Designing a minibinder against RPABC3

The target is RPABC3 from Nosematidae, a subunit shared by RNA polymerases I, II and III.

Target sequence, possibly a single domain: MILLNKKMVVSDIDKEGKLYSNVSRAYLKADDSTEIVLDYHSILLRISKDDVLYLQLFEGEEKVECEYQMNGMVYKIEDLDGRVEVWISFGGLLMIQKIAKDQIVGLNDRSRVSLAISKV

The starting binder, 92 residues long: QKNDPLAQVYKILSEKHGDKFEFRFFDADDPNSLEEIRKVAKSYGVDPNEIRSVLIVSHDDKKLVFIQEKGMGYHLDALVFYIEEMAKELLQ

The two are predicted to dock like this:
Amino acid sequence: MILLNKKMVVSDIDKEGKLYSNVSRAYLKADDSTEIVLDYHSILLRISKDDVLYLQLFEGEEKVECEYQMNGMVYKIEDLDGRVEVWISFGGLLMIQKIAKDQIVGLNDRSRVSLAISKV
Amino acid sequence: QKNDPLAQVYKILSEKHGDKFEFRFFDADDPNSLEEIRKVAKSYGVDPNEIRSVLIVSHDDKKLVFIQEKGMGYHLDALVFYIEEMAKELLQ
């Protein structure tokens, strides 16, 4: 089941510093106010501020055609005044998705998910 | 090294779940670990010189292998959560 399928703009990378040589933190924004903070393998995915990315988040672990894919599990879901924060662990790399409550469909704690990323 | 997230997972989960799973940890700085690290590297197509440590979680004849590569780092709580949930699959 597709949980997110949209273009997002890289608003910042590593704005708070970089602790590990092969890990970067990207800050992503969409037109609908969806925000994502994403830890990723910076050698395997090369992106820069202002890049436009196509993100697909879906249930399961099927391999899809993309430039970068991680398998993970929903770590926790928090309600924040009409918005929801979804925390996903991709084997210890963290994703935090802030999204409108009415855009969350079928996502539960312990759901196995995949994130696929391509540059537009 | 003491800042290795996988070493910390090993300590936490072996204490919590040692009655259900066997946990084996192999540090690249330990000469006694090098043979197993090389085996894991060959099996998973990873350069053995890029491996910091390996954690193996097993139950009966099933196992999971987790590799800490040099230059990688993780959120400890998110990593503990992930490995713990993956290990539960071995109980089925």

The site spans several target strands, including Met73 to Tyr75, Ser89, Leu93, Leu94, Arg110 and Arg112, and loops at Tyr20 to Asn22 and Gly91 to Gly92. The binder meets it with its third helix and the preceding loop. All structures and binding effects here are computed, and only experiments could confirm them. Each design changes the running best, initially the starting binder, and is compared with it.

1. Problem: What does Y74F+H75Q do in the binder's loop? Solution: Predicted binding is weaker. Phe74 still lies against target Gly92 and Leu93, while Gln75 keeps the backbone hydrogen bond to target Gly92 and the contact with Leu94. The contacts do not explain the decline, and both changes are dropped.

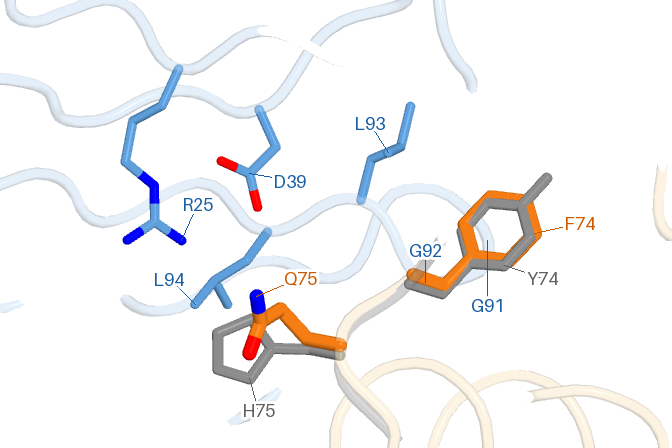
Y74F+H75Q near target Gly92, Leu93 and Leu94, with old side chains gray, new ones orange and target residues blue. Only one of the repeated predictions is pictured each time, with dashes for its possible hydrogen bonds; the description keeps to bonds found in a majority of the models.

2. Problem: How does M86S, in helix 3, fare? Solution: This design is predicted to bind more tightly. Met86 only grazes target Arg112, whereas Ser86 hydrogen-bonds to it. A small hydroxyl-bearing side chain probably suits this charged neighbor better than a long nonpolar one. M86S enters the running best.

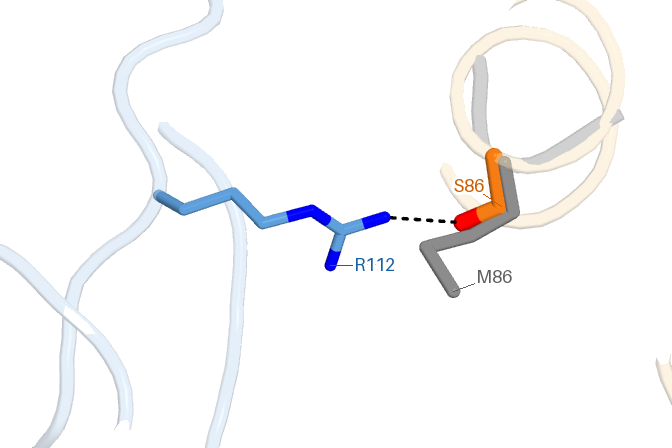
M86S beside target Arg112.

3. Problem: What follows from K70Q+L79P, in the loop and helix 3? Solution: The design is a far poorer predicted binder. Gln70 makes a backbone hydrogen bond to target Asn22, which Lys70 only brushed, and Pro79 still touches target Gly92. However, binder His75 loses its backbone bond to Gly92. Proline lacks an amide hydrogen and may distort the helix, though the pair leaves the cause uncertain. Neither change stays.

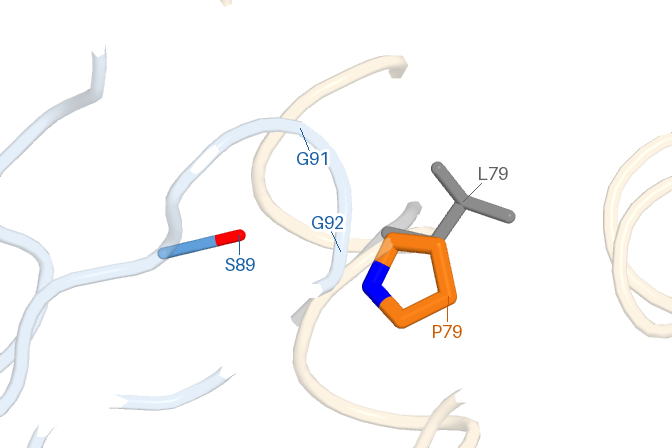
L79P near target Ser89, Gly91 and Gly92.

4. Problem: What happens with P5F+H17L, both in helix 1? Solution: Predicted binding is stronger. Pro5 has no steady target contact, but Phe5 rests against target Tyr20. Position 17 makes no lasting contact either way, and binder Ala78 loses its packing with target Gly92. The aromatic pairing plausibly explains the gain, although Leu17 could contribute through the fold. Both changes join Ser86 in the running best.

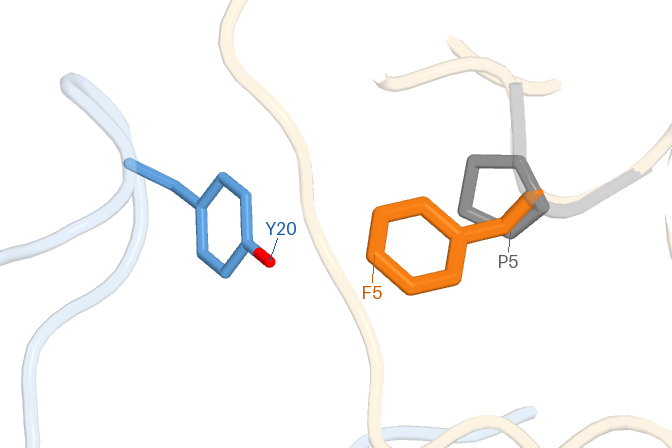
P5F beside target Tyr20.

5. Problem: Where does M72A+Y82F, in the loop and helix 3, lead? Solution: It is inferior by the score. Met72 reaches target Asn22, Val23, His41 and Leu93, while Ala72 only skims Tyr20 and Val23. Binder Tyr74 also loses target Leu93. Phe82 keeps the tyrosine's contacts with target Gly72, Met73 and Gly91 and adds Ser89, so the space vacated by methionine is the likelier cause. The pair is discarded.

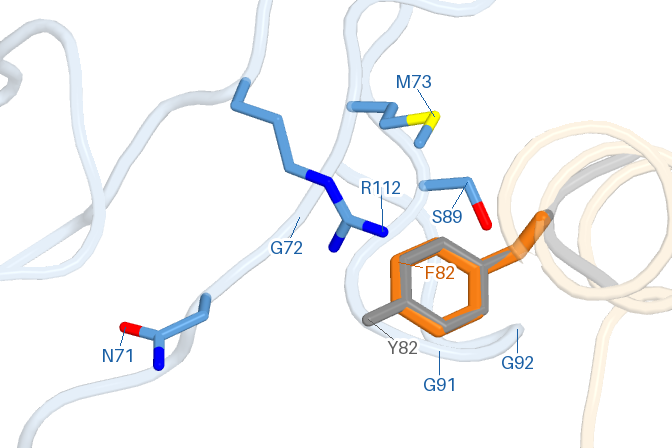
Y82F near target Gly72, Met73, Ser89 and Gly91.

6. Problem: What is the effect of V9T+R52Q, in helix 1 and strand 2? Solution: Predicted binding is about the same. Neither position holds a steady target contact before or after, which probably explains the indifference. The running best stands.

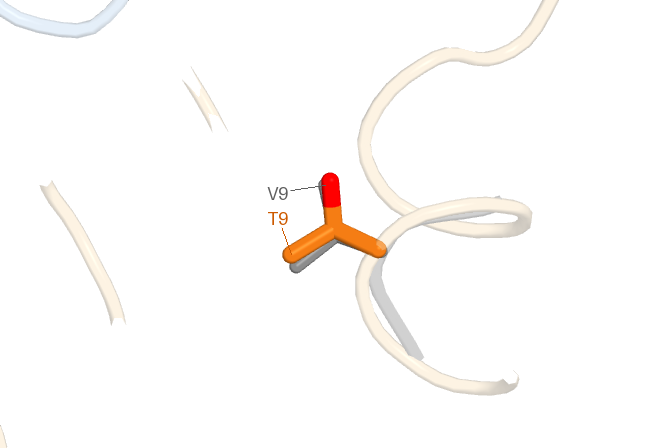
V9T, with no target residue close enough to draw.

7. Problem: How does G71T+E89R, in the loop and helix 3, compare? Solution: By the model, it is less likely to bind. Thr71 keeps glycine's backbone bond to target Asn22 and adds packing and another hydrogen bond there. Arg89, however, replaces a salt bridge to target Arg112 with contact between like charges. The binder also loses the bonds from Ser86 to Arg112 and from Lys70 to Asn22. Repulsion is a plausible cause, but neither change is isolated and neither is kept.

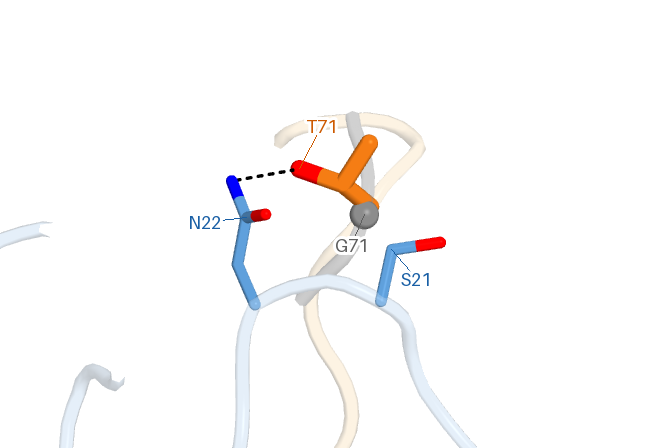
G71T beside target Ser21 and Asn22.

8. Problem: What comes of K63V+H75V, in strand 3 and the loop? Solution: The score is essentially level. Position 63 has no steady target contact with either residue. Val75 preserves histidine's backbone bond to target Gly92 and its contact with Leu94, and binder Ala78 regains Gly92. A main-chain bond needs no particular side chain, which may explain the tolerance. The changes are not adopted.

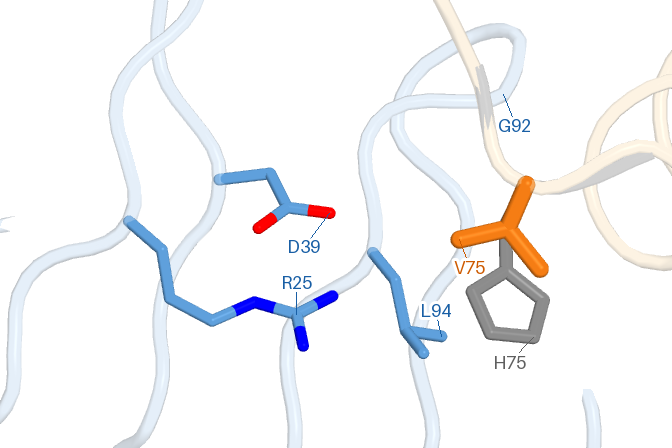
H75V near target Arg25, Asp39, Gly92 and Leu94.

9. Problem: What does H75L+S86W do across the loop and helix 3? Solution: It is predicted to bind much more weakly. Leu75 retains the contacts with target Gly92 and Leu94. Trp86 presses against target Glu61 and Arg112 without serine's hydrogen bond, and binder Tyr82 loses target Met73. Since position 75 accepts valine, the bulky tryptophan is the stronger suspect. Both changes are set aside.

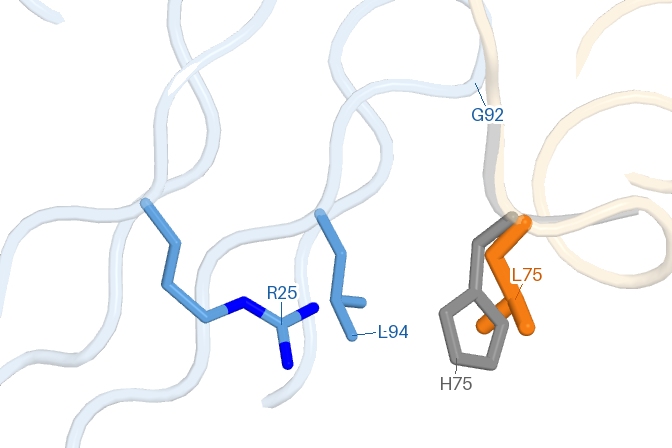
H75L near target Arg25, Gly92 and Leu94.

10. Problem: How does N3G, near the binder's N-terminus, turn out? Solution: It is an equally good predicted binder, more or less. Neither asparagine nor glycine engages the target steadily here, so removing the side chain appears to cost little. Asn3 stays.

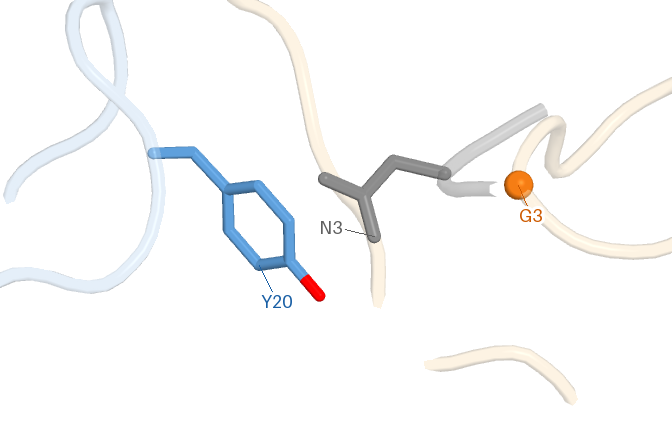
N3G with target Tyr20.

11. Problem: What results from H75D in the loop? Solution: Predicted binding hardly moves. Asp75 keeps the backbone bond to target Gly92 and still touches Leu94. Tolerance of both a charged residue and nonpolar valine suggests that the main chain does much of the work here. His75 remains.

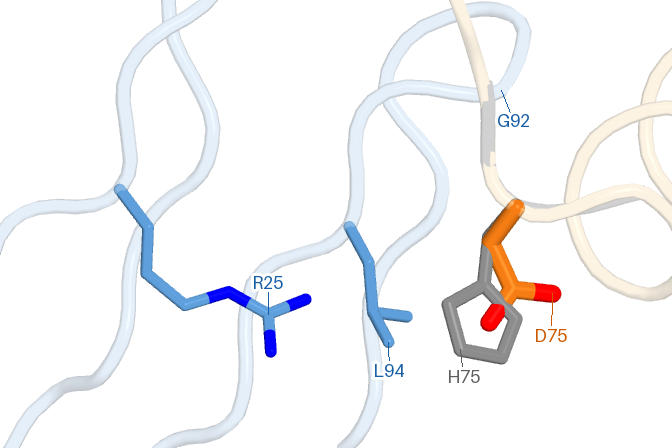
H75D near target Arg25, Gly92 and Leu94.

12. Problem: What about E85M in helix 3? Solution: By the model, binding is about as likely as before. Met85 lies against target Met73 and Arg110, as Glu85 does, but cannot form the salt bridge to Arg110. Either that bridge adds little or nonpolar packing makes up for it. Glu85 is retained.

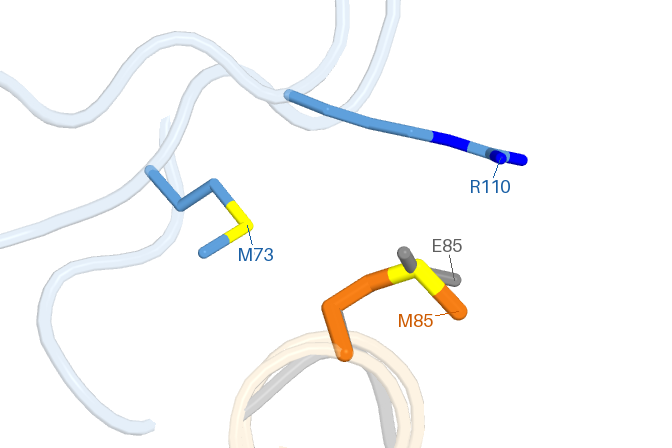
E85M beside target Met73 and Arg110.

13. Problem: How does Y74R+Y82Q, in the loop and helix 3, perform? Solution: It is far inferior by the score. Arg74 keeps target Gly92 and bonds to the Gly91 backbone, but gives up Leu93. Gln82 keeps target Met73 and trades packing at Gly72 and Gly91 for hydrogen bonds to Ser89 and the Gly91 backbone. Binder Leu79 gains target Gly91, but Ala78 loses its bond to target Ser89 and Phe81 loses target Val74. The new polar contacts apparently cannot replace two rings, which cover exposed glycine backbone well. Both tyrosines stay.

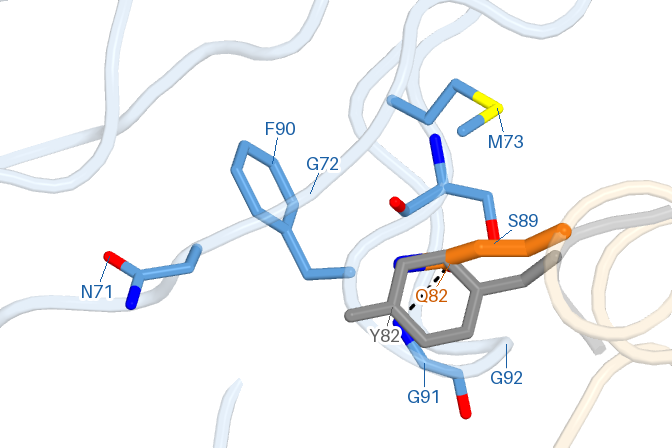
Y82Q near target Gly72, Met73, Ser89 and Gly91.

14. Problem: What does Y74V do in the loop? Solution: This is a poorer predicted binder. Val74 still touches target Gly92 and Leu93. Binder His75 even gains hydrogen bonds to target Arg25 and Asp39, and Ala78 regains Gly92. These contacts do not account for the loss, but a short, branched side chain may cover the patch less fully than a ring. The change is dropped.

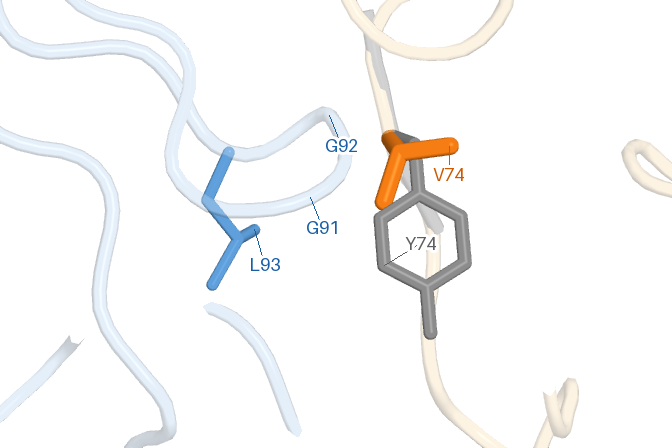
Y74V near target Gly91, Gly92 and Leu93.

15. Problem: What happens with L79D+F81M, both in helix 3? Solution: Predicted binding is much weaker. Asp79 takes leucine's place against target Gly92. Met81 keeps target Met73, Tyr75 and Arg110 but loses Val74, while binder Ala78 gains target Leu94. Burying a carboxylate without a charged partner could be costly, though this design alone cannot separate the two changes. Neither is carried forward.

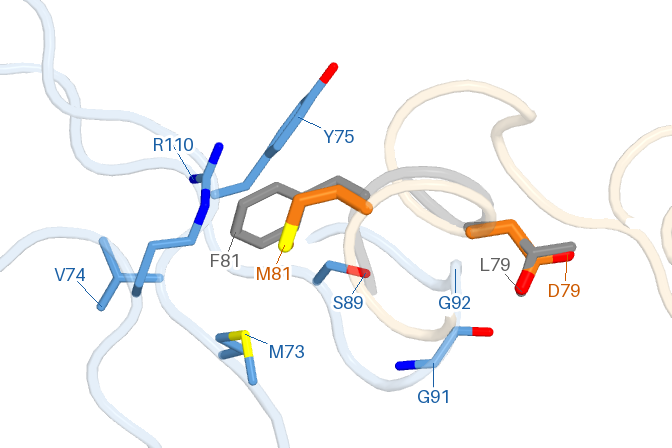
L79D+F81M near target Met73, Val74, Tyr75, Gly92 and Arg110.

16. Problem: How does F5M+F81L, in helices 1 and 3, fare? Solution: The design is predicted to bind more weakly. Met5 makes only glancing contact with target Tyr20, where Phe5 sits snugly. Leu81 keeps target Tyr75 and Arg110 but loses Met73 and Val74. Reduced packing at either position could be responsible, and both phenylalanines remain.

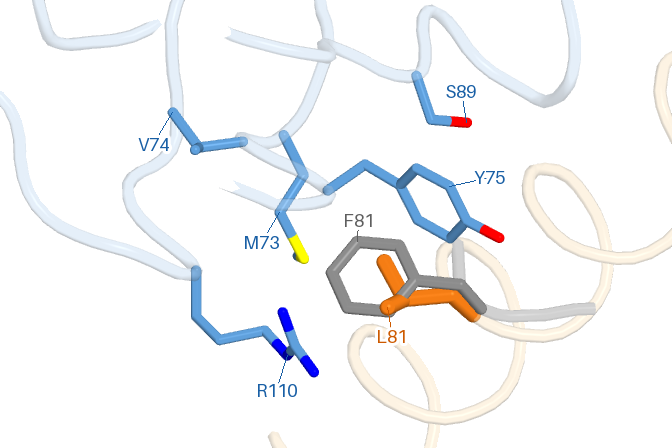
F81L near target Met73, Val74, Tyr75 and Arg110.

17. Problem: What does the loop change Y74F do by itself? Solution: The score is about unchanged. Phe74 covers target Gly92 and Leu93 as tyrosine does, suggesting that the ring matters more than its hydroxyl. This points toward H75Q or the combination in design 1, although the running best was different then. Tyr74 stays.

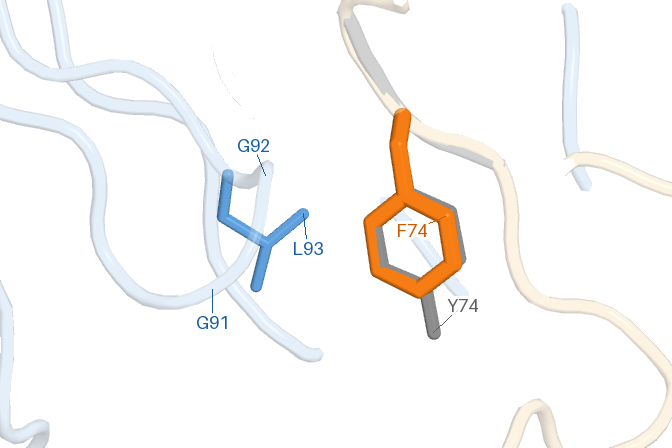
Y74F near target Gly91, Gly92 and Leu93.

18. Problem: What follows from D47N, in another binder loop? Solution: Predicted binding stays much as it was. Neither residue has a lasting target contact, so the charge here seems unimportant. The running best is unaltered.

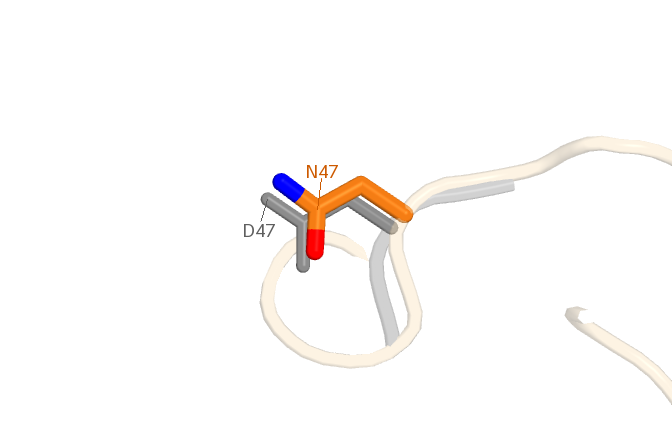
D47N, with no target residue near enough to show.

19. Problem: How does F81M, in helix 3, do alone? Solution: It is comparable by the score. Met81 holds target Tyr75 and Arg110 while losing Met73 and Val74, so those two contacts appear dispensable. This implicates L79D, alone or in combination, in design 15. Leu81 loses the same contacts in design 16, which makes F5M the likelier cause there, without proving it. Phe81 is kept.

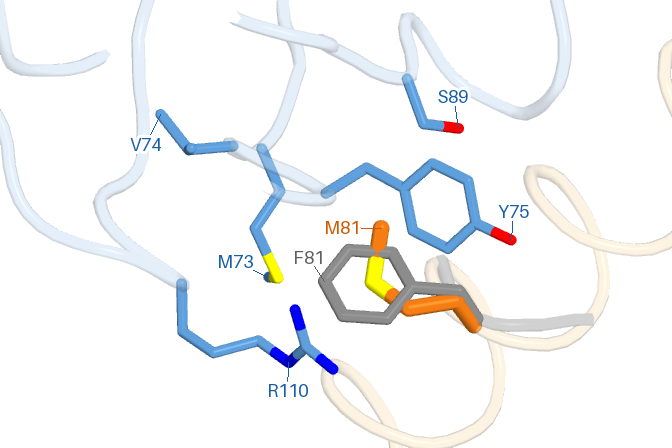
F81M near target Met73, Val74, Tyr75 and Arg110.

The overall best is design 4, carrying P5F+H17L+M86S. It is a better predicted binder than the start, and its interface is modelled with confidence.

Final sequence: QKNDFLAQVYKILSEKLGDKFEFRFFDADDPNSLEEIRKVAKSYGVDPNEIRSVLIVSHDDKKLVFIQEKGMGYHLDALVFYIEESAKELLQ

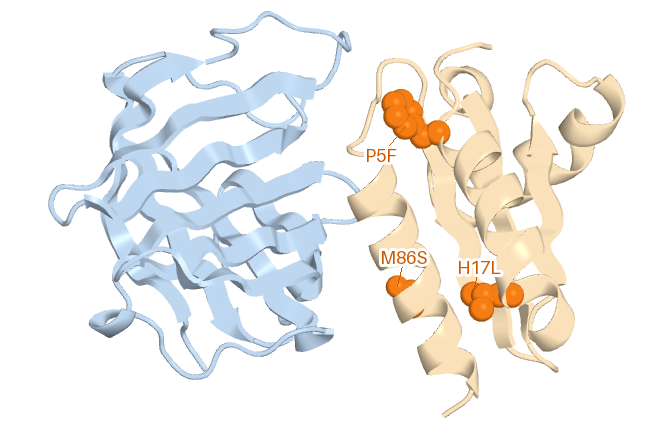
The whole final complex, with the target pale blue, the binder pale orange and side chains that differ from the start as orange spheres.

The predictions favor a binder whose loop and third helix cover the target's Gly91 to Leu94 stretch and neighboring strands. Binder positions 70, 71, 75 and 78 supply backbone hydrogen bonds to target Asn22, Gly92 and Ser89. Around them, the favored side chains are a ring at 74, against target Gly92 and Leu93, and, on evidence from paired changes, a long nonpolar residue at 72, leucine at 79 and a ring at 82. Phenylalanine at 5 appears to extend the interface to target Tyr20.

Beside target Arg112, the predictions favor a small hydrogen-bonding serine at binder position 86 and probably an acidic residue at 89. There is more freedom elsewhere in the binder: 75 accepts valine or aspartate, and 81 and 85 each accept methionine.

The predictions argue against valine at binder position 74. With less certainty, because the changes came in pairs, they also discourage proline or aspartate at 79, alanine at 72, bulk at 86, positive charge at 89, and replacing the rings at 74 and 82 with polar side chains.